Side-chain edits in a nanobody modelled against an OsmC-like protein

The starting design is a nanobody that sits against helices and a strand of an OsmC-like protein from Pasteurellaceae, using mainly its CDR2 and CDR3 loops. All structures and effects described here come from computation, and none has been confirmed by experiment.

Target sequence: MYNVPESECFTAKYRAVLRGEEIKLFTPNDSISLYSQVNFDNQSLQKSAVDYFAVSILGGILSSVKAHFAQQRADIVEMEGKIWLNLANPLTLLGVRGYSEQPVINDGKIKIFISSDLTDETFTQLTQNALRYCFIYNTITKAFPLNIEFEQVL

Starting nanobody: QVQLQESGGGLVQAGGSLRLSCAASGNTKRILTMGWYRQAPGKEREFVASINKLGDAYYADSVKGRFTISRDNAKNTVYLQMNSLKPEDTAVYYCAVSKGYVIRGEKFYDYWGQGTQVTVSS

In silico complex, binder last:
Amino acid sequence: MYNVPESECFTAKYRAVLRGEEIKLFTPNDSISLYSQVNFDNQSLQKSAVDYFAVSILGGILSSVKAHFAQQRADIVEMEGKIWLNLANPLTLLGVRGYSEQPVINDGKIKIFISSDLTDETFTQLTQNALRYCFIYNTITKAFPLNIEFEQVL
Amino acid sequence: QVQLQESGGGLVQAGGSLRLSCAASGNTKRILTMGWYRQAPGKEREFVASINKLGDAYYADSVKGRFTISRDNAKNTVYLQMNSLKPEDTAVYYCAVSKGYVIRGEKFYDYWGQGTQVTVSS
């Protein structure tokens, strides 16, 4: 039996620039912006760090499911996901008197609906393997509990 | 509706071993994660171990290396082999199952057993 010594590592590099109120985040060929750690104004169109964090977790898992189903030649007609994050102590960020506990994400839940035509056993095996090999899932679950539910829809 | 029945608890001397079992019955086909929690007197219930359908096992730091979780998917049964037991392992041990892919997080476990007492004397 052969064990690969030390995994090969790949370093991904990114940069960001603050100018005025905007934090511009650069990917290799584009940029996106955020303006705050958490957005307390539900009417605002500005993105926050928590917004990107949440949707990147969701998107990372969807991407892993997409790739794994394709590798196993299982068709997906459509896939939709939803994510909820439990944020603790966000009022500390506003300087509200009496609120001094550290802001933190306590846990999260994701629900993913997959339009496919598989047996229950195959569906379970493919979705579980997709999570097993997902960068984002394997990393985030070390920081806080994350519950993922999959539902096959017709 | 899933019913869980724990067994295997009891009194044991420090350094000893116990094996807990938990059989699930009812609508078990949607169970993906099975796990164990424990609650000592005066303390909050805490995660011990969990295992998914592919057999990937996860442990709390306090039991890693001493406890082994396993499952028999055909019997819908989860086991906890507890070795090198310490007085601080004394607690009521609860079997729990989830319909989701979860490692830990008490609130994400959908069904719970009644618990079995484990007492480790010094």

Residues are numbered sequentially along each chain, without an antibody numbering scheme. In CDR2, Asn52, Leu54 and Asp56 meet target Gln128 and Arg132 on a helix. In CDR3, Tyr101 lies among target Gln128, Leu131, Ile148 and Phe150, while Arg104 hydrogen-bonds to the backbone of target Thr141. Binder Lys107 pairs with target Asp107, and binder Phe108 rests nearby. Each trial is compared with the working design, the best one up to that point.

Trial 1. With Val102→Tyr in CDR3, computed binding goes down sharply. The valine only grazes target Leu146 and Asn147, and the variant cannot be placed reliably on the target. There may be too little room beside this strand for an aromatic ring. Val102 stays.

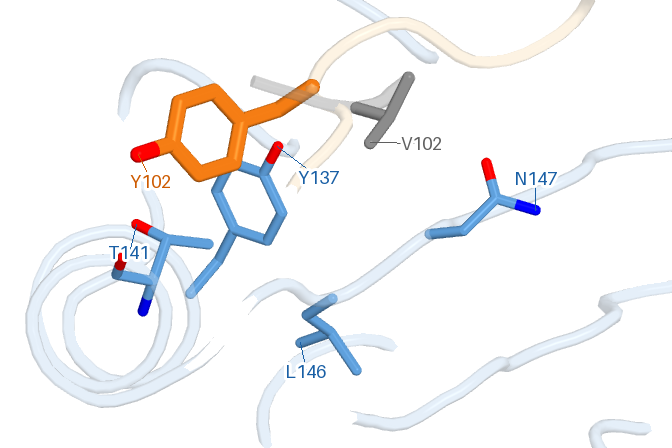
Val102→Tyr overlaid on the earlier pose near target Tyr137, Thr141, Leu146 and Asn147, with the old side chain gray, the new one orange and target residues blue. Here and below, any dashes link polar atoms that lie close in one sampled model; the text goes by what most predictions agree on, which may be fewer bonds.

Trial 2. Ile103→Arg in CDR3 scores about level with the working design. Isoleucine brushes target Tyr137 and Thr141, whereas arginine lies against both and hydrogen-bonds to Asn138 and Thr141. Elsewhere, binder Lys29 gains a salt bridge to target Asp120, and binder Tyr101 loses its packing against target Ile148. The cost of confining a flexible, charged side chain may offset the new bonds. The edit is not kept.

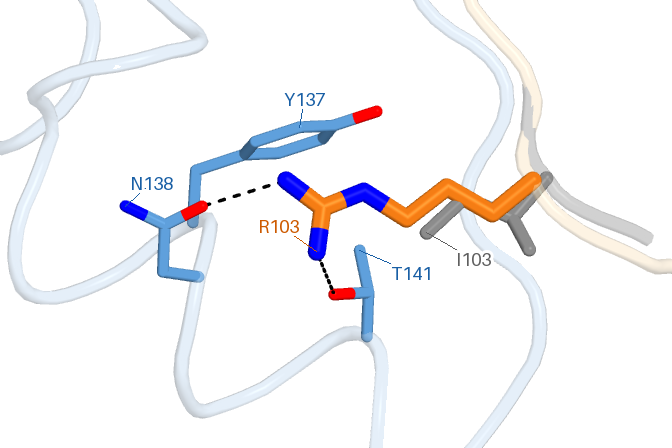
Ile103→Arg with target Tyr137, Asn138 and Thr141.

Trial 3. The predicted effect of Ser98→Asp in CDR3 is strongly negative. Serine makes only glancing contact with target Asn147, and aspartate leaves the binding pose uncertain. Repulsion from nearby target Glu149 is one possible cause, so the neutral serine remains.

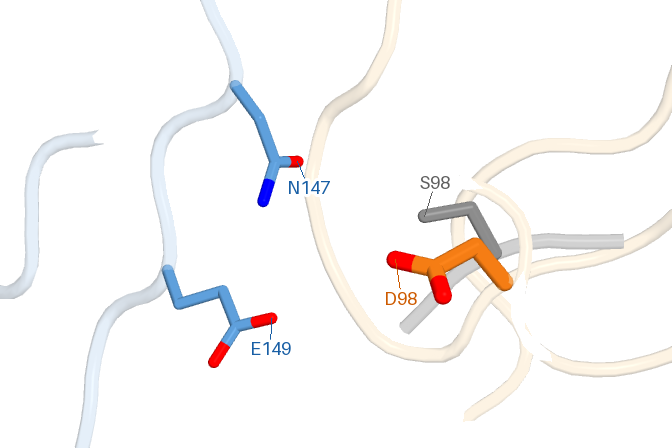
Ser98→Asp overlaid on the earlier pose, with target Asn147 and Glu149.

Trial 4. Leu54→Glu in CDR2 scores far below the working design. Leucine rests against target Gln128 and Arg132. Although glutamate could in principle pair with that arginine, no dependable complex emerges. The site seems to favor a nonpolar group covering the stems of these long side chains, and Leu54 is retained.

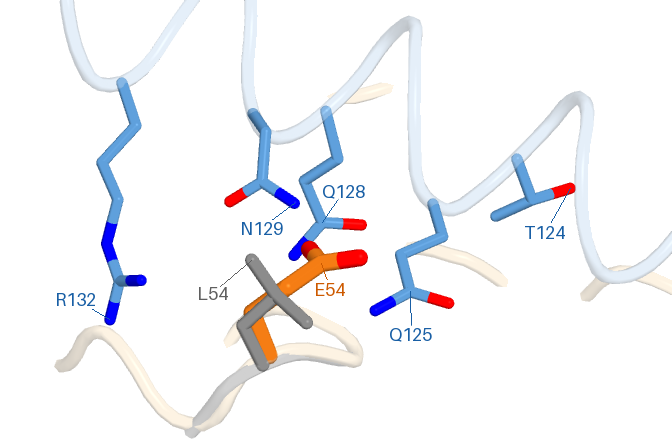
Leu54→Glu overlaid on the earlier pose, with target Gln125, Gln128 and Arg132.

Trial 5. With Asn52→Thr in CDR2, predicted affinity increases. Threonine preserves the hydrogen bond to target Gln128 but gives up the packing against it. Binder Leu54 now reaches target Gln125, while binder Tyr101 loses its packing against target Ile148. The shorter side chain may let CDR2 settle better on the helix, though these mixed changes do not clearly explain the gain. Thr52 enters the working design.

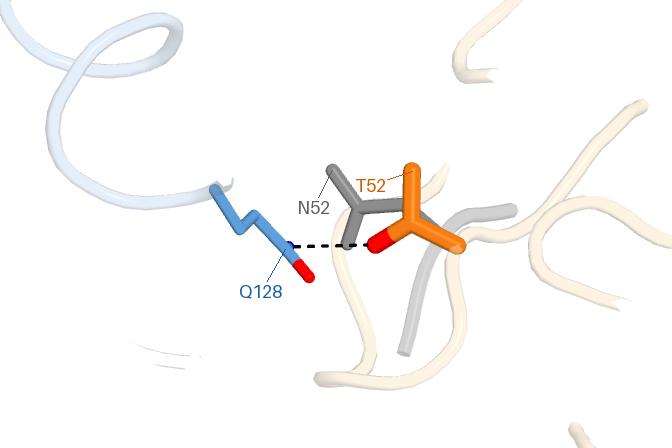
Asn52→Thr with target Gln128.

Trial 6. Phe108→Ile in CDR3 brings a large decrease in predicted affinity. The ring spans target Asp107, Pro145 and Asn147, and with isoleucine the nanobody has no well-defined placement. A shorter, branched side chain probably cannot cover this patch as a flat ring does, even though both are hydrophobic. Phe108 stays.

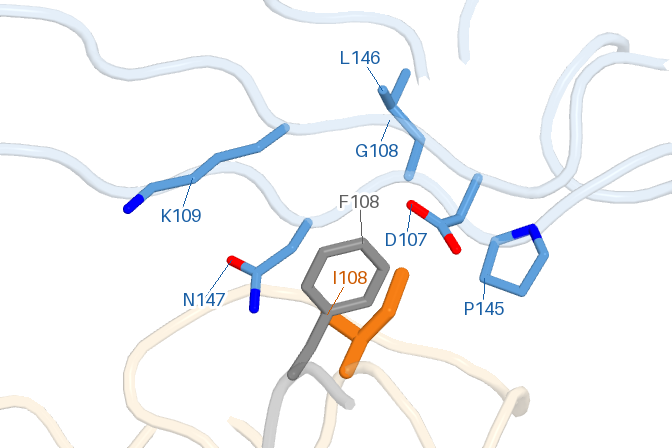
Phe108→Ile overlaid on the earlier pose, with target Asp107, Pro145 and Asn147.

Trial 7. Computed binding goes down steeply with Gly105→Met in CDR3. The glycine just skims target Pro145, and the methionine variant yields no trustworthy pose. The added side chain may crowd the target, or the loop may need a backbone bend that glycine makes most easily. The edit is dropped.

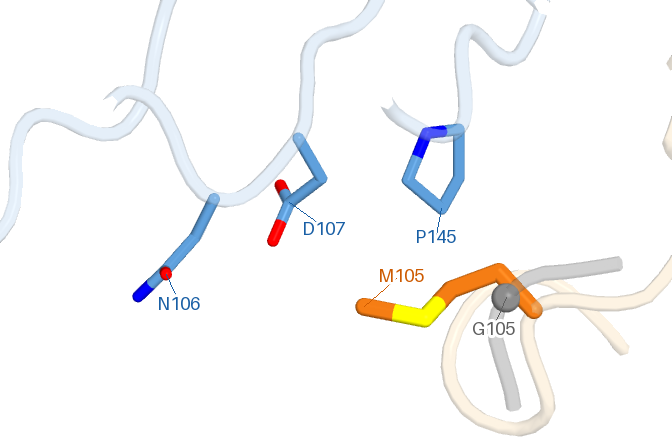
Gly105→Met overlaid on the earlier pose, with target Asn106, Asp107 and Pro145.

Trial 8. Asp56→Gly in CDR2 has a negative predicted effect. Aspartate forms a salt bridge with target Arg132, while glycine makes no lasting contact. Loss of the charge pair is the likely cause, and Asp56 remains.

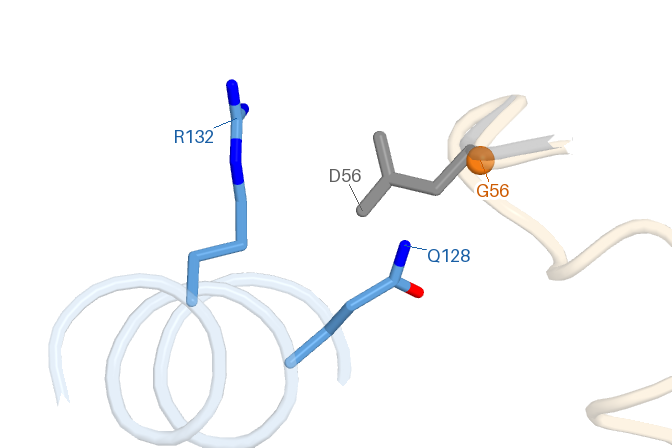
Asp56→Gly with target Gln128 and Arg132.

Trial 9. Lys99→Leu in CDR3 scores below the working design. Lysine is in marginal contact with target Glu149, and leucine engages nothing consistently. Opposite charges attract even without a close salt bridge, which may account for the difference. Lys99 is retained.

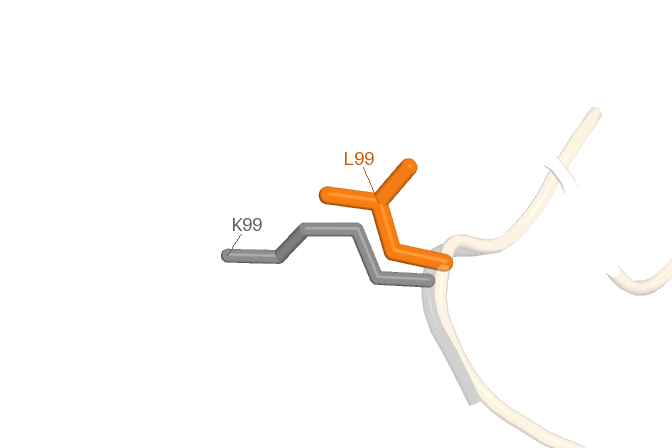
Lys99→Leu, with no target residue near enough to be drawn.

Trial 10. For Tyr101→Leu in CDR3, predicted affinity decreases. Leucine keeps the backbone-to-backbone hydrogen bond with target Ile148 and the packing against Gln128 and Leu131, but loses contact with Phe150. Its shape appears to fit this largely hydrophobic site less well, and the edit is set aside.

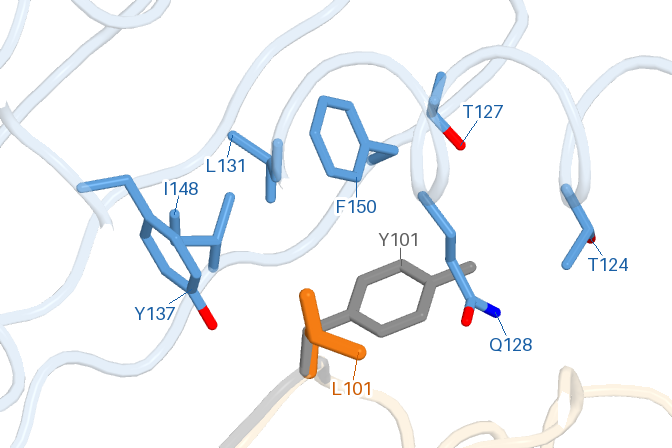
Tyr101→Leu with target Gln128, Leu131, Ile148 and Phe150.

Trial 11. Lys29→His in CDR1, combined with Tyr101→Asn and Phe108→Gln in CDR3, sends computed binding far down. In the working design, Lys29 pairs with target Asp120 and the two rings supply extensive packing. The variant weakens that positive charge, replaces both rings with polar amides and has no reliable pose. The loss cannot be assigned to one edit, and none is kept.

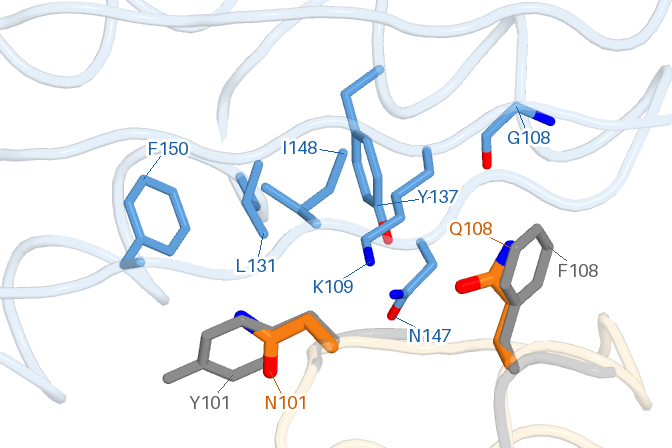
Tyr101→Asn and Phe108→Gln overlaid on the earlier pose, with target Leu131, Asn147, Ile148 and Phe150.

Trial 12. Leu54→Arg in CDR2 with Gly100→Ala and Ile103→Met in CDR3 scores far below the working design. Beforehand, Leu54 covers target Gln125 and Gln128, Gly100 grazes the target strand from Asn147 to Glu149, and Ile103 rests against target Thr141. Afterwards the placement is uncertain. Arginine might be repelled by target Arg132, or alanine might crowd the strand, but the edits are not tested separately. All three are discarded.

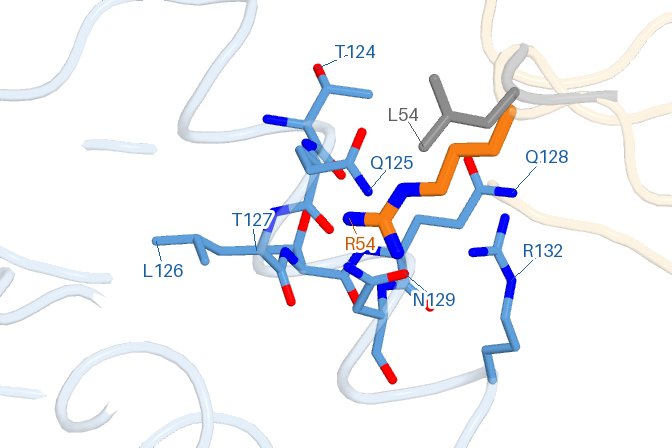
Leu54→Arg overlaid on the earlier pose, with target Gln125, Gln128 and Arg132.

Trial 13. Leu54→Gln in CDR2 has a large negative predicted effect. Leucine packs against target Gln125 and Gln128 and makes a backbone hydrogen bond to the latter, whereas glutamine gives no dependable pose. Since neutral glutamine fares as poorly as glutamate, charge alone is an unlikely explanation. The position seems to need leucine's nonpolar bulk, and Leu54 stays.

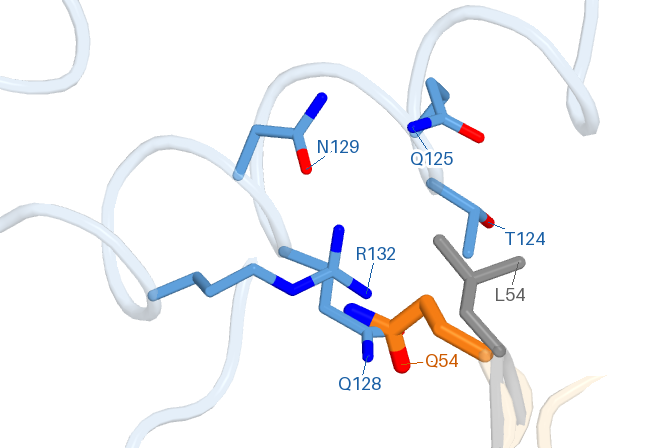
Leu54→Gln overlaid on the earlier pose, with target Gln125, Gln128 and Arg132.

Trial 14. With Leu32→Gln in CDR1, Thr52→Trp in CDR2 and Glu106→Ala in CDR3, computed binding goes up. Tryptophan trades the hydrogen bond to target Gln128 for packing against Gln128, Leu131 and Tyr137. Gln32 lightly meets target Thr124, where leucine had no stable contact, and neither residue at binder position 106 engages the target steadily. The broad ring is a plausible contributor, but its share is not isolated. All three edits are carried forward.

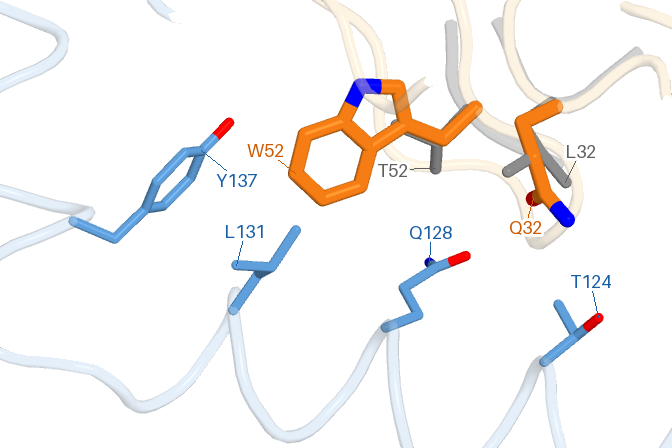
Thr52→Trp and Leu32→Gln with target Thr124, Gln128, Leu131 and Tyr137.

Trial 15. Predicted affinity decreases when Tyr101→Val, Ile103→Thr and Lys107→Tyr are combined in CDR3. Valine loses tyrosine's hydrogen bonds to target Thr127 and the Thr124 backbone, but keeps its other contacts. Thr103 gives up isoleucine's packing against target Thr141 and only brushes Tyr137. Binder Tyr107 loses the salt bridge and packing with target Asp107, and binder Trp52 no longer rests against target Gln128. Any of these losses could contribute, and the combination is not kept.

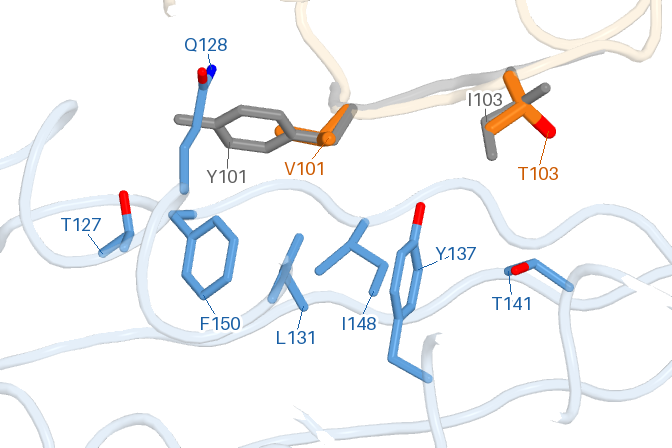
Tyr101→Val and Ile103→Thr with target Leu131, Tyr137, Thr141 and Phe150.

Trial 16. Tyr101→Val alone scores above the working design. Valine again lacks the hydrogen bonds to target Thr124 and Thr127, and binder Trp52 loses contact with target Leu131. However, valine retains the backbone bond to target Ile148 and packs against Gln128, Leu131 and Phe150, the last of which leucine missed. Its preference for a strand-like backbone may also help, although leucine was tried before the trial 14 edits, so the comparison is imperfect. The result points to Ile103→Thr, Lys107→Tyr or both as the source of the previous decrease. Val101 is kept.

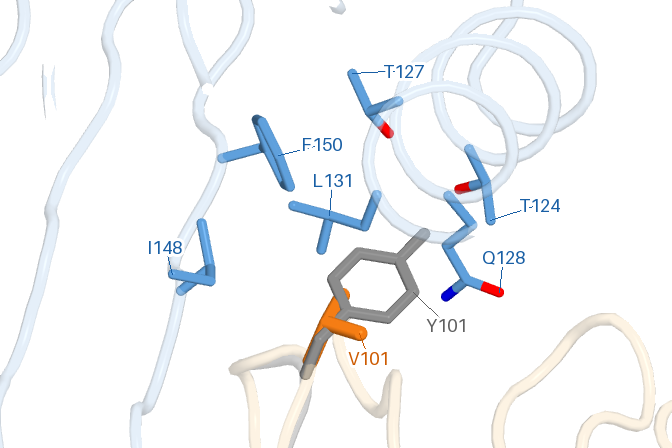
Tyr101→Val with target Gln128, Leu131, Ile148 and Phe150.

The best design overall is that of trial 16, which differs from the start by Leu32→Gln, Asn52→Trp, Tyr101→Val and Glu106→Ala. Its predicted affinity is far higher than the starting design's, and its interface is modelled with confidence.

Final nanobody: QVQLQESGGGLVQAGGSLRLSCAASGNTKRIQTMGWYRQAPGKEREFVASIWKLGDAYYADSVKGRFTISRDNAKNTVYLQMNSLKPEDTAVYYCAVSKGVVIRGAKFYDYWGQGTQVTVSS

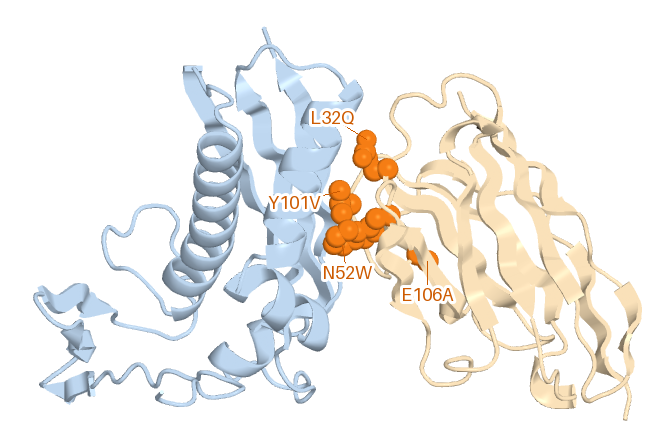
The final complex, with the target pale blue, the binder pale orange and the side chains that differ from the start as orange spheres.

Against this target, the predictions favor nonpolar packing flanked by complementary charges. Binder position 101 does best with a compact valine that touches target Leu131 and Phe150 while bonding through its backbone to Ile148. Leu54 should cover target Gln125 and Gln128, and an aromatic ring at binder position 108 should span target Asp107, Pro145 and Asn147. Trp52 against target Tyr137 and Gln32 bonded to target Gln128 are favored as part of a joint change.

Among the charges, single edits support keeping binder Asp56 opposite target Arg132 and binder Lys99 near target Glu149. The final model also pairs binder Lys29 with target Asp120 and binder Lys107 with target Asp107, and has binder Ile103 and Arg104 at target Thr141, though none of these is shown individually to be necessary. The predictions argue against polar replacements for Leu54, an acid at binder position 98, and added bulk at Val102 or Gly105, where slight contact does not appear to mean spare room.